The target was a UPF0175 family protein from Verrucomicrobiae.

Target sequence: MPASSTVSTRLAESEVALIQSLAELEGCDRATLIKTLLRSGLENLRRERAVEAYRREKVTLSRAAELAGLGPWDFLALMESEKLELHYDVNEFREDLDRLP

Starting minibinder: SKKEKFIKKFAKRLYEVITESEELGKKVIEKIKSGELTYNDLKKLAKQARDRIFDPKVKKELSEADLENVLKELIQLLNKSSGYDFSFIFLNKQ

The structures and binding outcomes here are computed predictions, with no measurements behind them.

The first variant was F6P/R13F/E23K/K44R. The binder's F6 had rested on the target's W73, L76 and L86, while R13 engaged E85 and Y88, E23 paired with R94, and K44 touched L100. The set was predicted to be strongly deleterious, so the start remained the working design. The complex could not be modelled reliably, but proline may have disrupted helix 1, and phenylalanine could not replace a salt bridge.

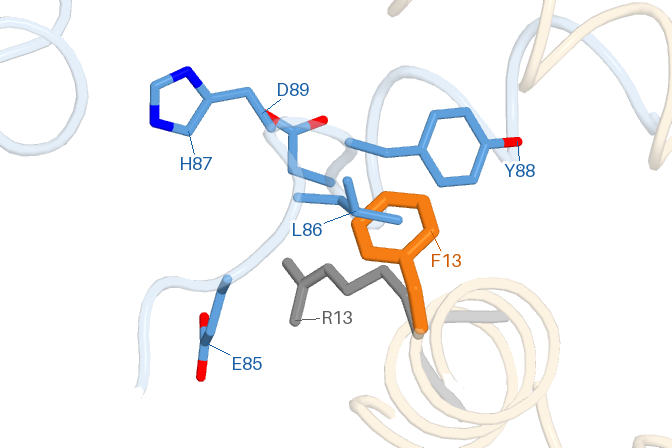
R13F overlaid on the earlier pose near target E85, L86 and Y88, with the old side chain gray, the new one orange and target residues blue. Each close-up shows one of several predicted models, with close polar atoms joined by dashes; the description keeps to bonds found in a majority of the models.

In E23L/V28S/L45R/E61I, the original residues had met target R94 (E23), F93 (V28) and W73 (E61), with L45 of helix 3 lying among F93, D96, L97 and L100. This was predicted to be severely deleterious. No dependable binding mode emerged, plausibly because arginine and serine put charge and polarity against a largely hydrophobic surface.

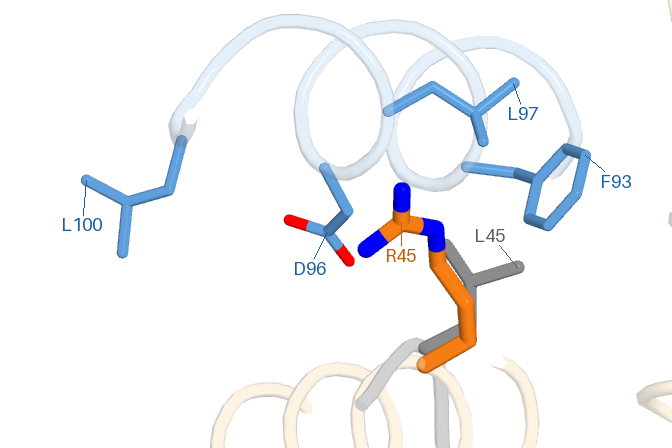
L45R among target F93, D96, L97 and L100.

K2P/K47A/Q48I/D55G altered K2's salt bridge to target D74, Q48's contact with D96 and D55's hydrogen bond to S62; K47 had no steady partner. The prediction was neutral, and the mutations were not kept. I48 still met D96, while P2 and G55 only grazed the target. New backbone hydrogen bonds from binder I53 and F54 to target L61 and S62 may have offset the losses.

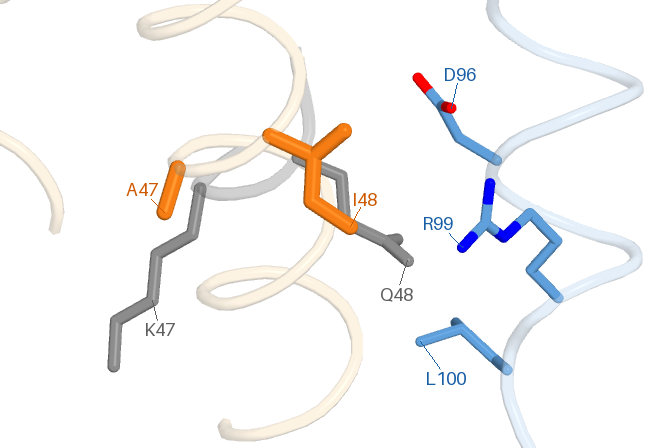
Q48I and K47A with target D96, R99 and L100.

Next came K2P/F10L/E20K/Q48K, at positions that had contacted target D74, L86, V90 and D96, respectively. It was predicted to be neutral and was set aside. P2 leaned on target W73, and the other three kept their partners. Neither E20 nor Q48 had formed a salt bridge with the target, which may be why lysine was tolerated.

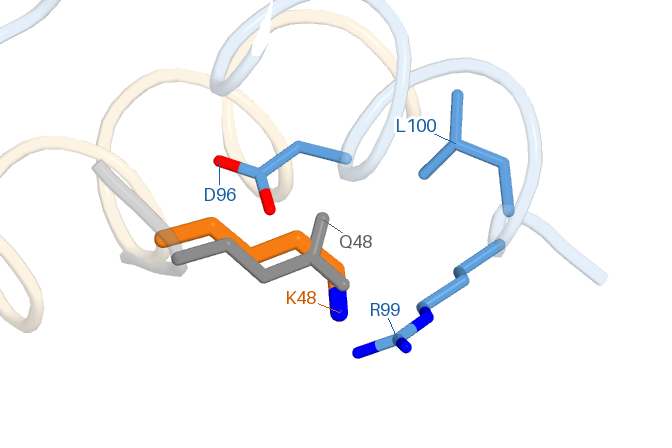
Q48K beside target D96, R99 and L100.

R13E/L42F/V70I/I89L changed three binder residues without steady target contacts, along with R13, which had paired with target E85 and hydrogen-bonded to the Y88 backbone. The predicted effect was deleterious. E13 touched only L86, and binder E23 lost its salt bridge to R94. Placing an acid near E85 was a likely cause, though the other mutations could have disturbed the binder's own packing.

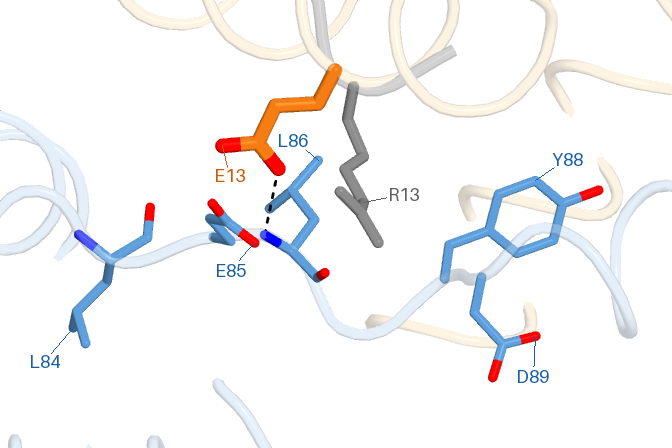
R13E near target E85, L86 and Y88.

Before L24I/K44Y/F54I/V58A, binder L24 had lain against target F93 and R94, K44 against L100, F54 against L61 and V58 against P72. The variant was predicted to be neutral and was not adopted. I24 and Y44 held the same partners, I54 traded its L61 contact for a backbone hydrogen bond to target S62, and A58 lost touch. These contacts seemed to have some slack.

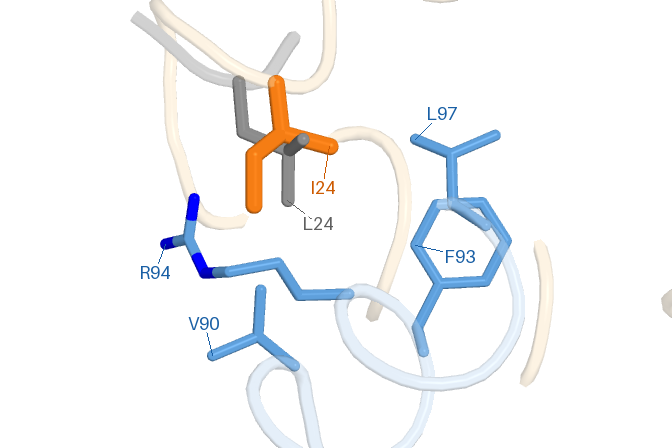
L24I with target V90, F93, R94 and L97.

E20P/R52E/F54Y/E61V included R52 of helix 3, which had rested on target Y88 and formed salt bridges with E92, E95 and D96. The other positions had touched target V90, L61 and W73, in that order. A strongly deleterious effect was predicted, with no trustworthy placement of the binder. Glutamate facing an acidic cluster was probably repelled, and proline may also have strained the end of helix 1.

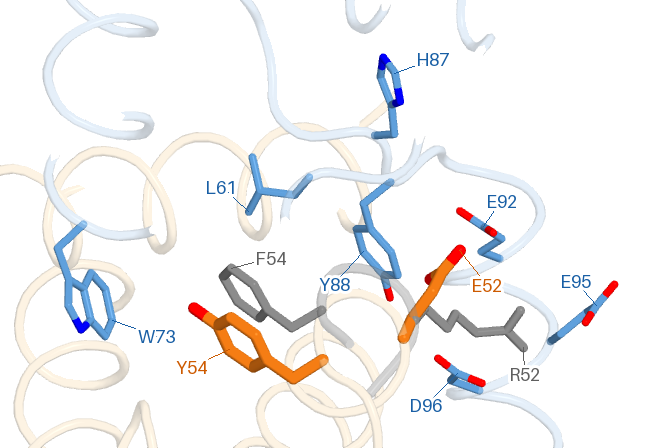
R52E and F54Y overlaid on the earlier pose, with target L61, Y88, E92, E95 and D96.

K9R/L37M/L45R/L62W replaced K9, a partner of target E80, L84 and L86, and three leucines: L37 on target L97, L45 on the patch from F93 to L100, and L62 on W73. It was predicted to be highly deleterious, and its interface was too uncertain to read. Both variants containing L45R had fared badly, suggesting that this patch disfavored arginine, although neither isolated the mutation.

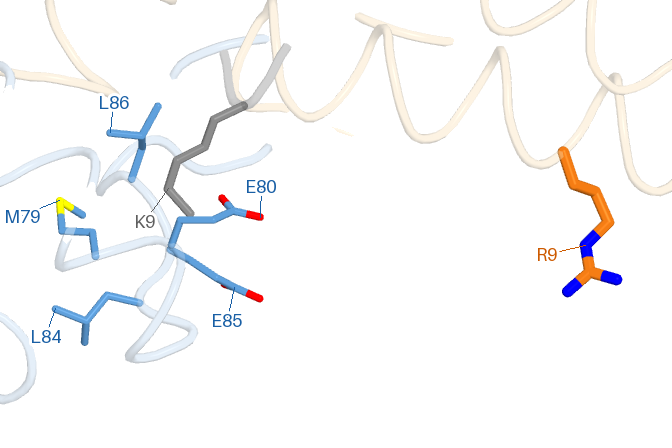
K9R overlaid on the earlier pose near target M79, E80, L84 and L86.

With R13Q/E23D/L37G/I53W, the affected contacts were R13's with target E85 and Y88, E23's with R94, L37's with L97, and I53's with L86 and Y88. The combination was predicted to be sharply deleterious. Without a credible complex, the cause stayed open: tryptophan may have been too bulky, while glutamine removed a charge and glycine a hydrophobic side chain.

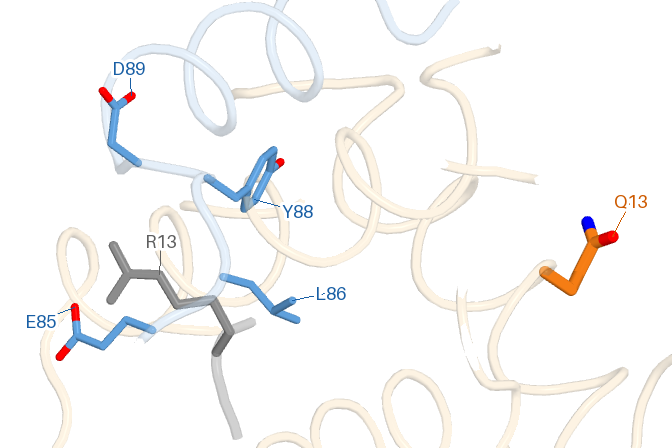
R13Q overlaid on the earlier pose beside target E85, L86, Y88 and D89.

R13V/S21Y/A49M/D55Y again changed the arginine facing target E85, together with A49, which sat on Y88, and the loop residues S21 and D55, hydrogen-bonded to R94 and S62. Its predicted effect was neutral, leaving the working design unchanged. V13 lay against target L86 and Y88, M49 stayed on Y88, Y21 reached V90, and Y55 made a backbone hydrogen bond to T60. Nonpolar packing may have compensated for the missing salt bridge.

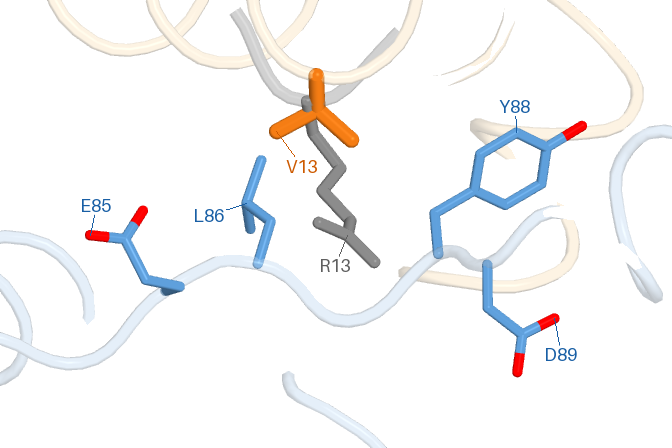
R13V with target E85, L86, Y88 and D89.

F6L/F10Y/L24I/Q48D changed two helix 1 phenylalanines that shared target L86, plus L24 on F93 and R94 and Q48 on D96. This variant was predicted to be neutral and was dropped. L6 retained target W73 and L76, Y10 only brushed L86, I24 kept F93, and D48 sat near the like-charged D96. Gains elsewhere, including a salt bridge from binder K57 to target E66, perhaps balanced the costs.

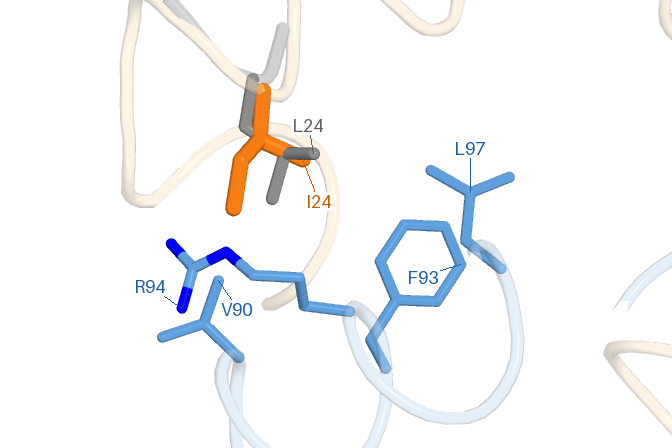
L24I near target V90, F93, R94 and L97.

In E20Q/L24V/V28K/A49L, the helix 2 residues L24 and V28 had both touched target F93, while E20 met V90 and A49 met Y88. The outcome was predicted to be strongly deleterious, and the binder could not be placed with confidence. A shorter side chain and a lysine probably made a poorer socket for the F93 ring.

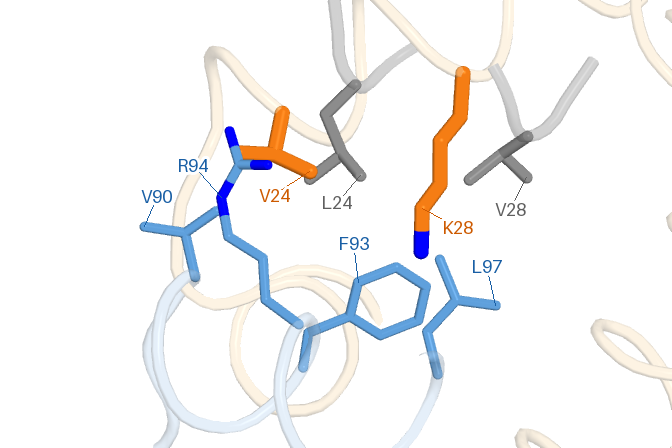
L24V and V28K overlaid on the earlier pose around target V90, F93, R94 and L97.

F10W/L14Q/I18M/I53H replaced hydrophobic residues that had touched target L86 (F10), Y88 (L14), F93 (I18), and both L86 and Y88 (I53). It was predicted to be deleterious. W10 made only glancing contact with L86, Q14 and M18 kept their partners, and H53 hydrogen-bonded to target E92 and the H87 backbone. The contacts did not clearly explain the decline, though burying polar groups may have cost more than the new bonds returned.

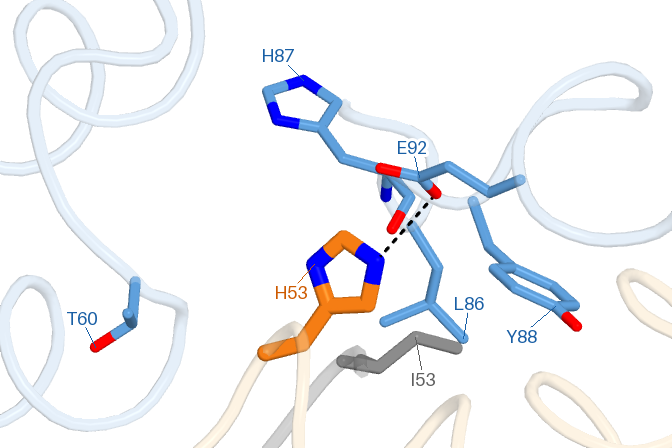
I53H among target L86, H87, Y88 and E92.

K5I/R13K/Y15A/E16K lay entirely in helix 1. K5 and Y15 had lacked steady partners, R13 had engaged target E85 and Y88, and E16 had sat close to the same negatively charged E85. The variant was predicted to be beneficial and became the working design.

Both K13 and K16 formed salt bridges with E85, and K13 also hydrogen-bonded to the target's L86 backbone. I5 gained contact with target A77 and E80, while A15 stayed off the interface. Turning a repulsion into an attraction and extending the helix's contact surface both plausibly helped, but their shares could not be separated.

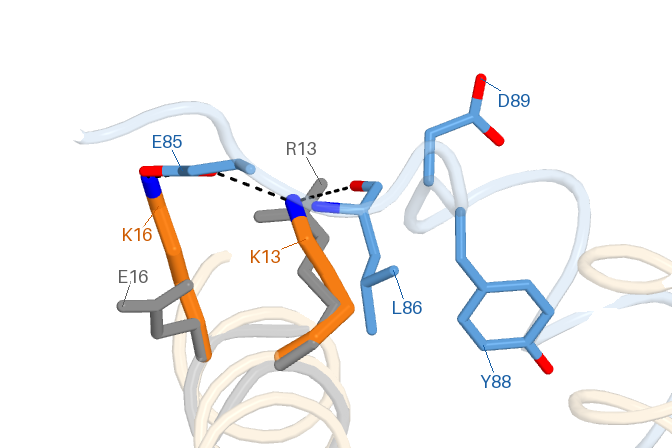
R13K and E16K with target E85, L86, Y88 and D89.

On that background, K9T/Q48N/F54G/V58L changed K9, which had paired with target E80, hydrogen-bonded to the L84 backbone and touched M79 and L86. The others had met target D96, L61 and P72, respectively. A deleterious effect was predicted. T9 still reached E80 and L86 but lost the salt bridge and backbone bond, G54 lost contact, N48 stayed on D96, and L58 shifted to W73. Lysine's reach and charge, or phenylalanine's bulk, may have been missed.

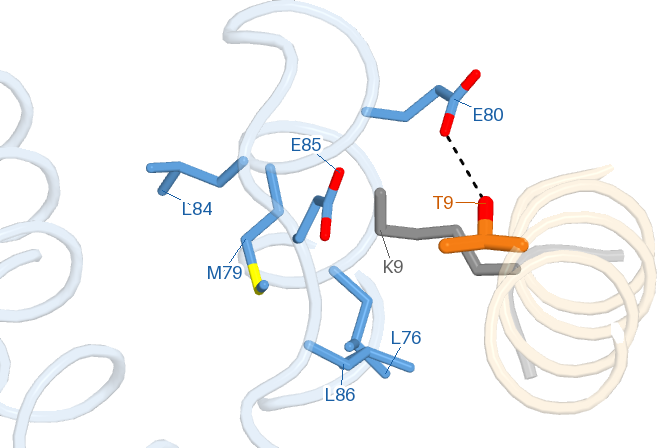
K9T near target M79, E80, L84 and L86.

F6M/V17I/V28Y/D55S involved F6 on target W73 and L76, V17 on Y88, D89, V90 and F93, V28 on F93, and D55's hydrogen bond to S62. It was predicted to be neutral and was not carried forward. M6 and I17 preserved their contacts, Y28 moved to target L97, and S55 only skimmed S62 and P72. The hydrophobic sites apparently accepted other largely nonpolar shapes.

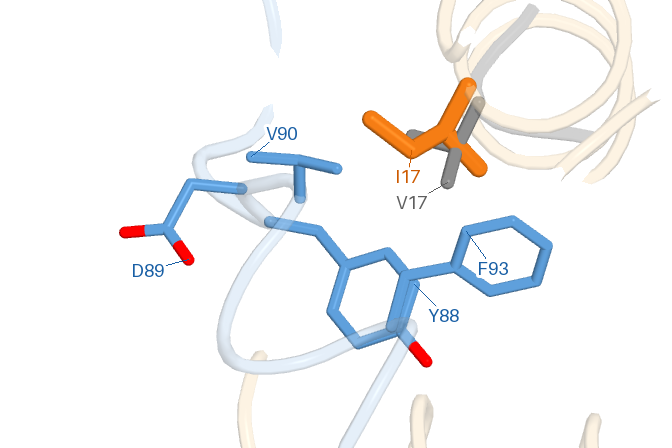
V17I against target Y88, D89, V90 and F93.

In K2P/G25A/V58M/K59V, K2 had touched target W73 and paired with D74, and V58 of helix 4 had met only P72; G25 and K59 had no steady partners. This set was predicted to be beneficial and was adopted. M58 spanned target P72, W73 and L76, P2 kept W73, and binder I5 gained L76, while A25 and V59 made no steady contact.

Methionine's longer, flexible side chain probably filled this hydrophobic patch better, and alanine may have steadied helix 2. K2P had appeared in two neutral variants, making it a less likely explanation, though no mutation was tested alone.

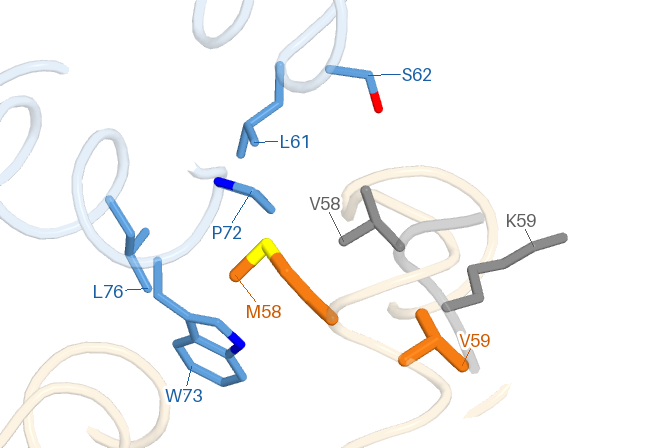
V58M and K59V with target P72, W73 and L76.

That variant was the best overall. It carried K2P/K5I/R13K/Y15A/E16K/G25A/V58M/K59V, which together were predicted to be strongly beneficial relative to the start, and its interface was modelled with confidence.

Final minibinder: SPKEIFIKKFAKKLAKVITESEELAKKVIEKIKSGELTYNDLKKLAKQARDRIFDPKMVKELSEADLENVLKELIQLLNKSSGYDFSFIFLNKQ

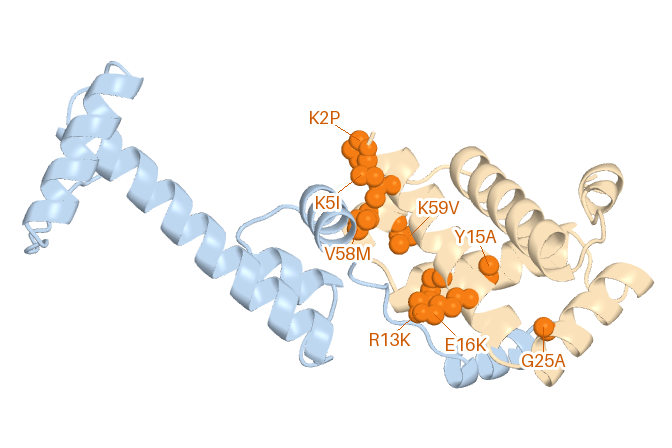
The final complex, with the target pale blue, the binder pale orange and side chains that differ from the start as orange spheres.

For this target, the predictions favored a long hydrophobic surface bordered by positive charges. Binder L14, V17, A49 and I53 surrounded target Y88, while V17, I18, L24, V28 and L45 enclosed F93. Nonpolar side chains at binder positions 5, 6 and 58 covered the target's P72, W73, L76 and A77, with methionine at 58 touching more of that patch than valine or leucine did.

The target's acids were best matched by long, basic side chains: binder K9 for E80, K13 and K16 for E85, and R52 for E92, E95 and D96. Binder positions 2, 48 and 55 looked more forgiving, and similar hydrophobic replacements were tolerated at 6, 17 and 24.

Because mutations always came in groups, the cautions remain inferences. The predictions disfavored variants with acids at binder positions 13 or 52, charges at 28 or 45 beside target F93, polar or very bulky residues at 53, a short side chain at 9, or proline at 6 or 20 in helix 1.